Researcher: The target is the Ig-like V-type domain of mouse CEACAM5: GESVLLLVHNLPKNLQSLFWYKGVIAEEKSELIQHIIATSSSLPGPAHSGRETVYSNGSLLLQRVMQNDTGFYTLLTMSTDLKDEIAHVQLQ

The starting binder is a nanobody: EVQLVESGGGLVQPGRSLTLSCAASGFTGKIQQMGWYRQAPGKQRELVAAISDYGPNYADSVKGRFTISRDNAKNSIYLQMNSLRPEDTALYYCAAKEIHRQVVYWGQGTQVTVSS

A model of the two together, with the target as the first chain:
Amino acid sequence: GESVLLLVHNLPKNLQSLFWYKGVIAEEKSELIQHIIATSSSLPGPAHSGRETVYSNGSLLLQRVMQNDTGFYTLLTMSTDLKDEIAHVQLQ
Amino acid sequence: EVQLVESGGGLVQPGRSLTLSCAASGFTGKIQQMGWYRQAPGKQRELVAAISDYGPNYADSVKGRFTISRDNAKNSIYLQMNSLRPEDTALYYCAAKEIHRQVVYWGQGTQVTVSS
């Protein structure tokens, strides 16, 4: 039913791009969406459902949440200086 | 096996130029980003330049003097270093990151020494 906003803290400075994944592992088959800072654009991944929106602060809006959407989501952030950060967010 | 091989370091006089090269091999996925870090004696390793499909990024201390470029067909990057100064003396490391991986691969480094 409803929309849920998955919030993220501690976004790195020099952010180049970020990826959201379904689950705890950042792997290609689980990629929901990539957001590219320089172009302010998003690219759907293999697991994209059409219900995802990523904001510039890194947060993921998931629309029409259903029971099988529950669980962990992974945010991978990439900076312009080859540094990555990972965070896990649980949707309940 | 992943390998990053740097070359092009050496001893040069201030004001001269050098070109560093780094060739990557053994990656099974797409290389998202490559770059150069350097470490001078007694200092922390610091970014010099990095490049991805979205363009280059430079440390403030080298902007206007250094240029990073990438040859995707050869999985190689280059660093053109112009107007070299003694403070550019350092061990220069190539680094690379595969897409969807949380590890940065490092080369062994190539020494650049700028001295009279």

What is the site like?

Modeller: It lies mostly on the target's strands, with hydrophobic Phe19, Ile36, Leu76, Met78 and Ile86 among Gln16, Tyr21 and Gln34. It also takes in acidic Glu27 and Glu28 and a loop from Thr80 to Asp84. Numbering runs sequentially along each chain and follows no antibody scheme. All the structures and binding effects we discuss are computed, and none is measured.

Researcher: What does A50V do, in the binder's CDR2?

Modeller: The starting design cannot be placed reliably on the target, so Ala50 has no contacts to assign. The mutant comes out behind in the prediction. Its placement is also uncertain, which leaves the cause open.

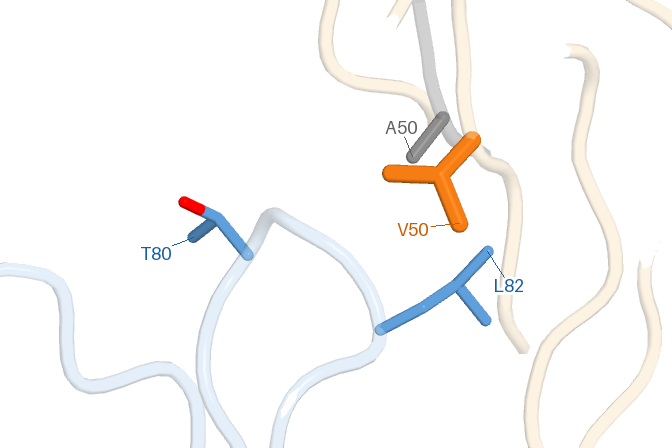
A50V with target Thr80 and Leu82, showing the old side chain in gray, the new one in orange and target residues in blue. Throughout, dashed lines are the polar contacts of just the one model drawn; the text counts only contacts that most of the models share.

Researcher: And H100M, in CDR3?

Modeller: The partners of His100 are likewise unknown in the starting design. Methionine is predicted to bind worse, and no dependable pose emerges. The histidine ring or its hydrogen bonding may matter, but that is an inference from chemistry alone.

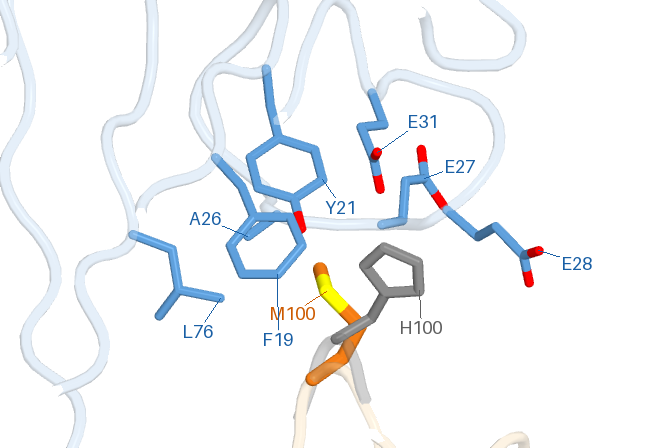
H100M with target residues including Phe19, Tyr21, Glu27 and Glu28.

Researcher: What about M34F, in CDR1?

Modeller: I cannot assign contacts to the binder's Met34 either. This mutant underperforms in silico and has no settled position on the target. The residue usually points into a nanobody's core, where a rigid ring might fit poorly.

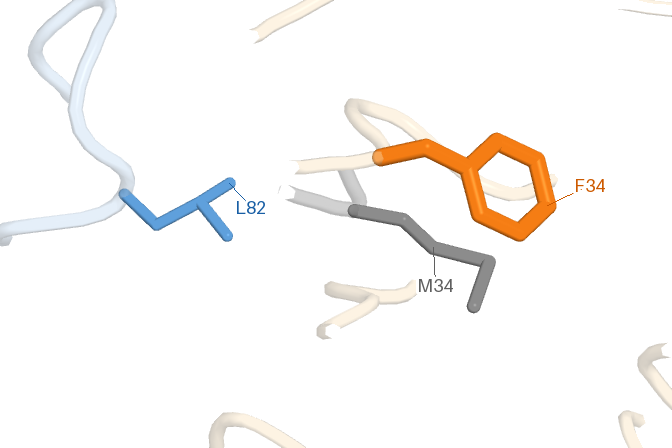
M34F with target Leu82.

Researcher: How does Q33F fare next door?

Modeller: It replaces a polar amide, whose partners are undefined, with an aromatic ring. The modelled interaction gets weaker. The pose remains too doubtful to say why.

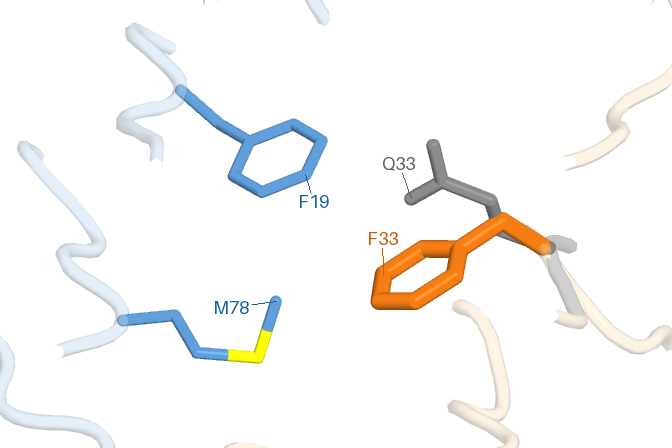
Q33F with target Phe19 and Met78, the old binder laid onto the new pose.

Researcher: And Q33D?

Modeller: The same glutamine becomes shorter and negatively charged. This too comes out behind the start, without a trustworthy pose. Since both a ring and an acid do worse, glutamine's length and neutral amide may suit the position.

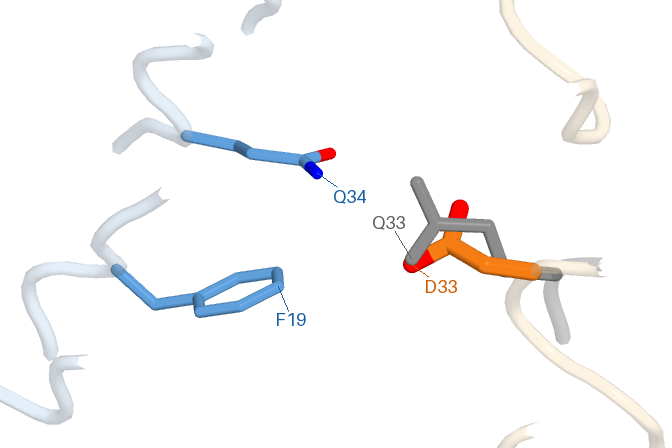
Q33D with target Phe19 and Gln34, the old binder laid onto the new pose.

Researcher: What happens with V103E, in CDR3?

Modeller: Hydrophobic Val103, with no assignable contacts, becomes an acid. The mutant is predicted to bind far better and becomes the working design. The binder now has a defined pose, yet Glu103 makes no lasting contact with the target. The effect may be indirect, perhaps through the shape or charge of CDR3.

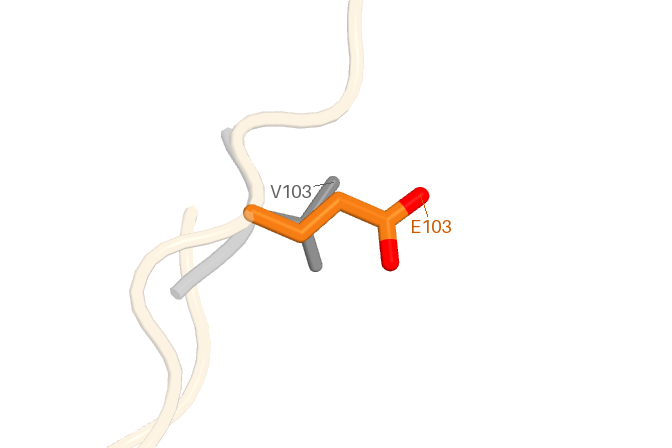
V103E, with no target residue close enough to be drawn.

Researcher: With Glu103 in place, what does N57Y do?

Modeller: Asn57 in CDR2 rests against target Thr80 and hydrogen bonds to both its backbone and its side chain. With tyrosine, the modelled interaction gets much weaker and the pose becomes unreliable. A large ring probably cannot reproduce the small amide's close hydrogen bonds.

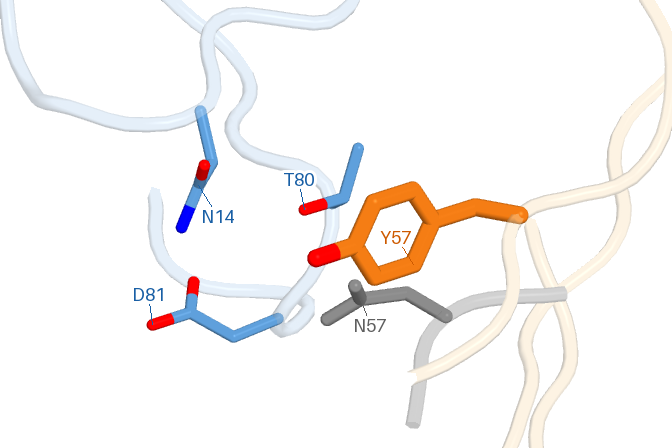
N57Y with target Asn14, Thr80 and Asp81.

Researcher: What about K97T, in CDR3?

Modeller: Lys97 lies against target Asp84 and forms a salt bridge with it. The mutant underperforms the working design in silico. Threonine only grazes target Leu82 and Asp84. Binder Gln33, Tyr37 and Ala50 gain contacts with Leu82, but binder Gln33 and Tyr54 leave target Met78, and Tyr54 loses its hydrogen bond to target Gln34. The new contacts apparently do not make up for these losses and the missing salt bridge.

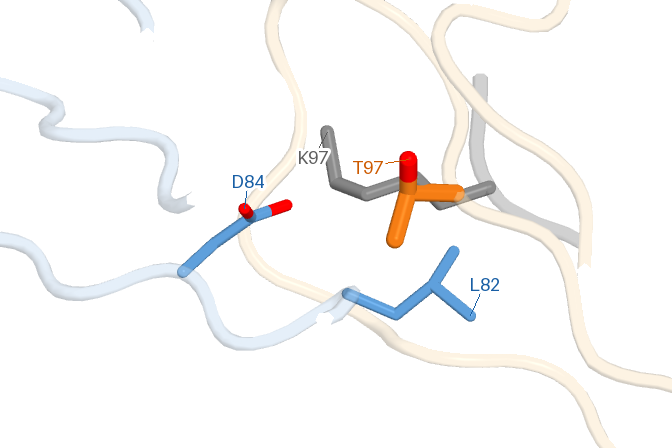
K97T with target Leu82 and Asp84.

Researcher: And Y54E, at that CDR2 tyrosine?

Modeller: Besides bonding to target Gln34, Tyr54 covers target Gln16, Ile36 and Met78. Glutamate comes out far behind in the prediction, and the binder can no longer be placed with confidence. This partly hydrophobic patch likely suits a ring with a polar tip better than a charge that must shed water.

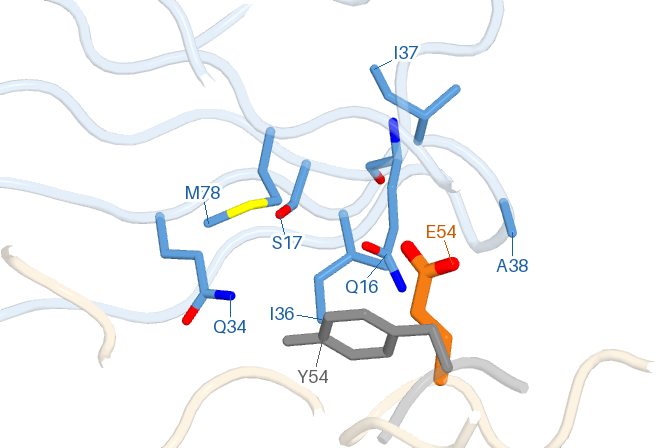
Y54E with target residues including Gln16, Gln34, Ile36 and Met78.

Researcher: How does K97F compare with the working design?

Modeller: It puts an aromatic ring in place of the lysine paired with target Asp84. The mutant is predicted to bind far worse and has no reliable pose. Phenylalanine cannot form the salt bridge, and its bulk may also be hard to accommodate.

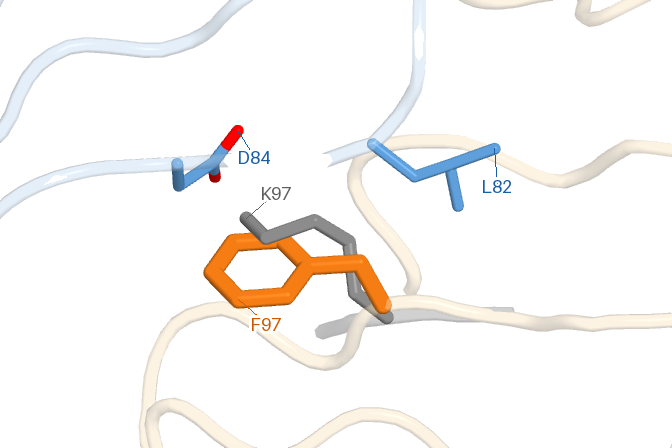
K97F with target Leu82 and Asp84, the mutant laid onto the earlier design's pose.

Researcher: What does Q32S do, in CDR1?

Modeller: Gln32 leans on target Met78. The serine mutant outperforms the working design in silico, so Q32S is carried forward with V103E. Ser32 only brushes Met78, and contacts from binder Gln33 to Met78 and binder Gln102 to target Asp84 also drop away. Those losses do not explain the gain, though a smaller side chain might ease crowding.

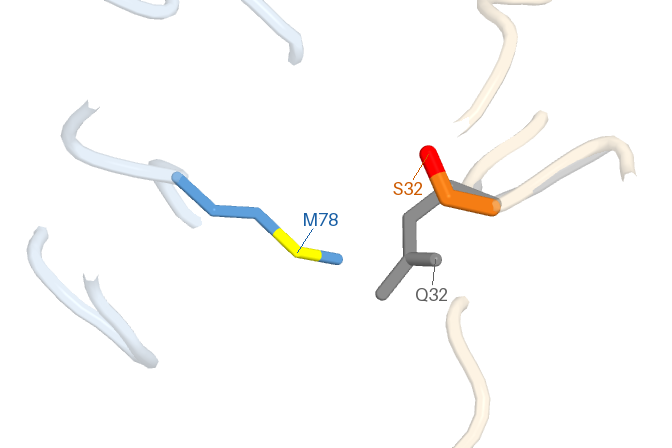
Q32S with target Met78.

Researcher: And Q102D, in CDR3?

Modeller: Gln102 hydrogen bonds to the backbone of target Asp84 and sits against target Ile86. The modelled interaction gets much weaker. Aspartate makes only glancing contact with target Leu76, Asp84 and Ile86. Binder Ala50 gains contact with target Leu82, but binder Tyr37 leaves target Lys83, and binder Tyr54 loses its Gln34 hydrogen bond and Met78 contact. Repulsion from target Asp84 and Glu85 is a plausible cause.

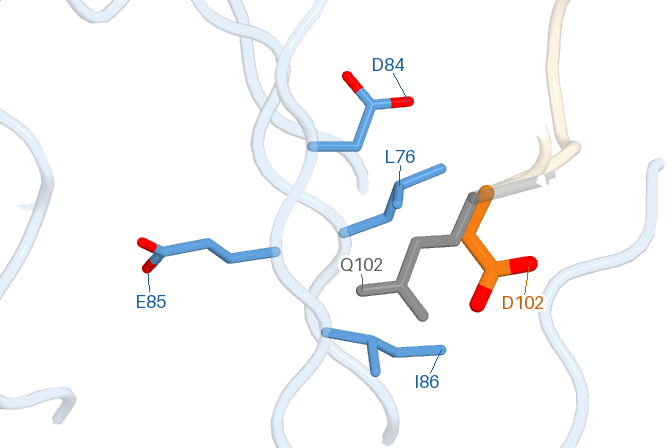
Q102D with target Leu76, Asp84, Glu85 and Ile86.

Researcher: What about Q102T?

Modeller: It replaces the same glutamine, with its backbone hydrogen bond and Ile86 contact. Threonine comes out ahead in the prediction and joins the working design. It fits against target Asp84, Glu85 and Ile86, although the hydrogen bond is gone and binder Tyr54 loses contact with target Met78. A compact, neutral, branched side chain seems to suit this stretch, lying beside the acids without repelling them.

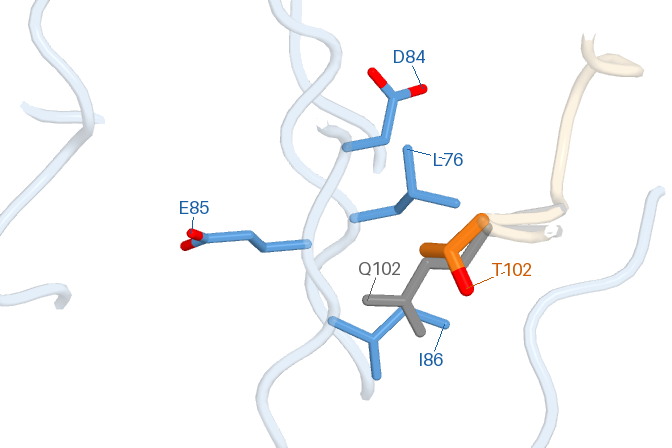
Q102T with target Leu76, Asp84, Glu85 and Ile86.

Researcher: How does the neighbouring R101K fare?

Modeller: Arg101 only skims target Leu76 and Asp84. Predicted binding is about the same, so arginine stays. Lysine makes the same faint contacts, which suggests that either positive side chain serves at this edge of the interface.

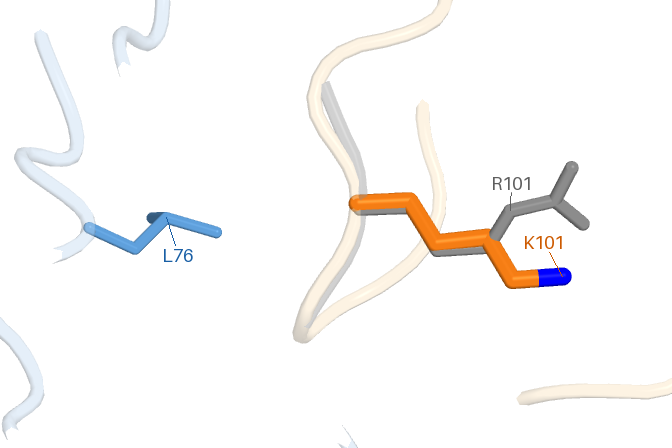
R101K with target Leu76.

Researcher: And H100I?

Modeller: In the working design, His100 nestles among target Phe19, Tyr21, Glu27 and Glu28 and hydrogen bonds to Tyr21. Isoleucine underperforms by a wide margin in silico, and the pose becomes uncertain. A flat, polar ring probably suits these aromatic and acidic neighbours, which would also fit the earlier result with methionine.

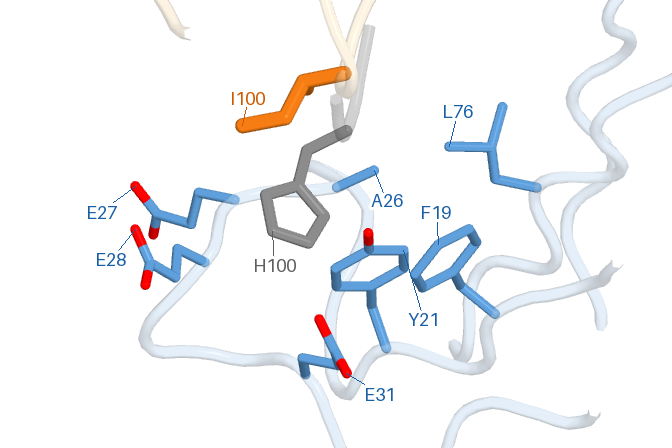
H100I with target residues including Phe19, Tyr21, Glu27 and Glu28.

Researcher: What does T102V do?

Modeller: Thr102 lies along target Asp84, Glu85 and Ile86, and valine swaps its hydroxyl for a methyl. The two come out about level in the prediction, and threonine is kept. Valine retains those contacts and adds target Leu76, so the branched shape appears to matter more than the hydroxyl.

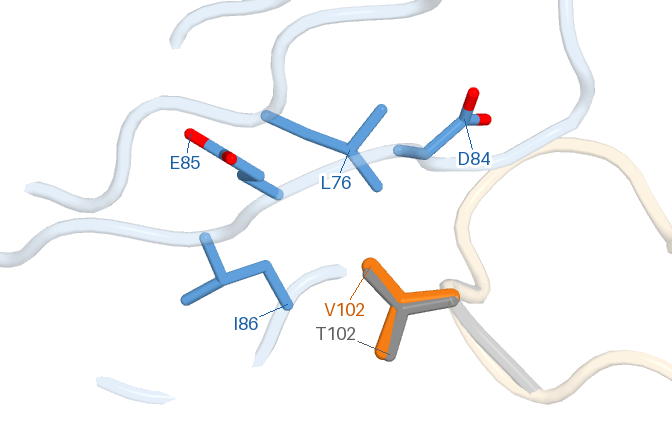
T102V with target Leu76, Asp84, Glu85 and Ile86.

Researcher: What about K97L?

Modeller: Lys97 now touches target Leu82 as well as its salt bridge partner, Asp84. The mutant is predicted to bind far worse. Leucine still reaches Asp84 but cannot pair with its charge. Binder Tyr37 gains contact with Leu82, while binder Gln33 loses its hydrogen bond to the backbone of target Thr80. With threonine, phenylalanine and leucine all behind, the positive charge is the likely common factor.

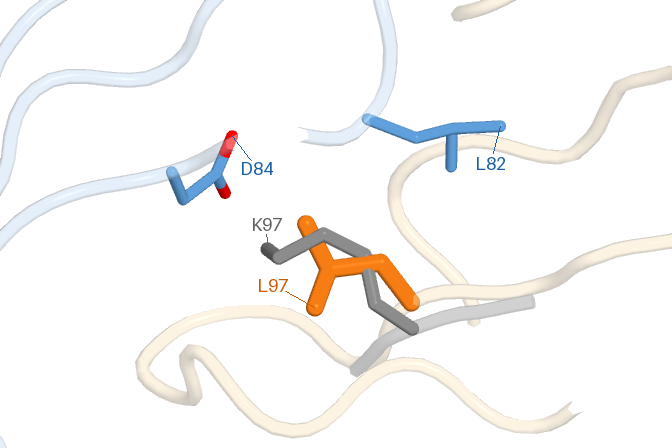
K97L with target Leu82 and Asp84.

Researcher: And E103D?

Modeller: This shortens Glu103, which has no persistent partner on the target. The modelled interaction is essentially unchanged, so glutamate stays. Aspartate finds no stable contact either, consistent with an indirect benefit that either acid can supply.

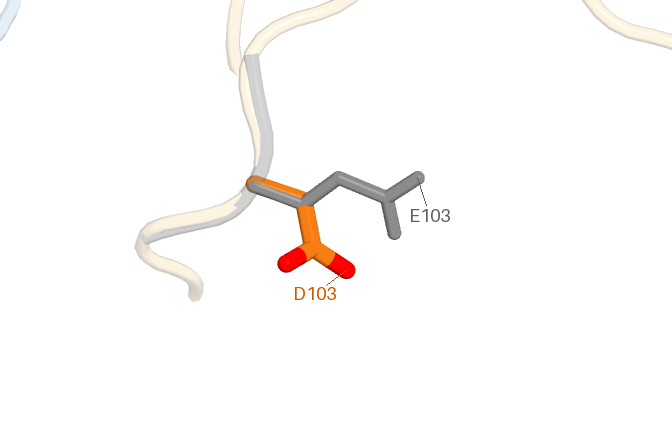
E103D, with no target residue close enough to be drawn.

Researcher: Which design is best overall?

Modeller: The one carrying Q32S, Q102T and V103E. It is predicted to bind far better than the start, with a confidently modelled interface. Its sequence is: EVQLVESGGGLVQPGRSLTLSCAASGFTGKISQMGWYRQAPGKQRELVAAISDYGPNYADSVKGRFTISRDNAKNSIYLQMNSLRPEDTALYYCAAKEIHRTEVYWGQGTQVTVSS

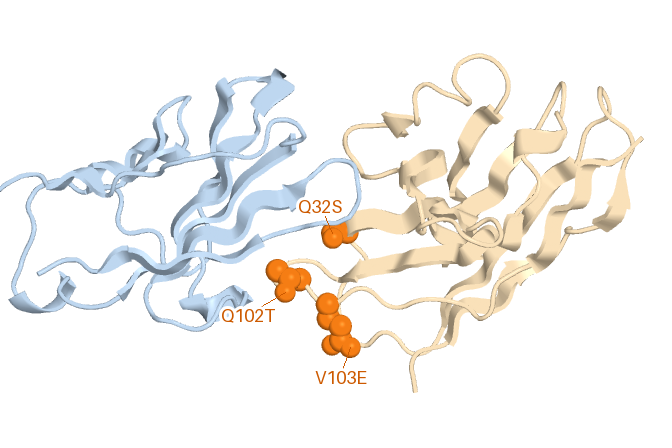
The whole final complex, with the target in pale blue, the binder in pale orange and the side chains changed by Q32S, Q102T and V103E as orange spheres.

Researcher: So what does this target want from a binder?

Modeller: The predictions favor a polar grip on the target's loop from Thr80 to Asp84. Binder Lys97 supplies a positive charge for Asp84, Asn57 a small amide for Thr80, and Gln33 a longer amide for the backbone of Ser79 and Thr80. The binder's framework joins in, with Tyr37 meeting target Asp81 and Lys83, and Leu47 meeting Asp81.

On the strands, they favor rings that can hydrogen bond: binder Tyr54 for target Gln16, Gln34 and Ile36, and binder His100 for target Phe19, Tyr21 and the nearby acids. Binder Ser52 also bonds to Gln16 and binder Ile99 rests on Phe19, though no mutant tests these or the framework contacts.

Elsewhere in the binder, the predictions favor a small serine at 32, threonine or valine at 102, and an acid over valine at 103, while 101 takes arginine or lysine. They disfavor an uncharged residue at 97, an acid at 54 or 102, a bulky ring at 57 and a nonpolar chain at 100. They also count against A50V, M34F, Q33F and Q33D, though without a reliable pose to show why.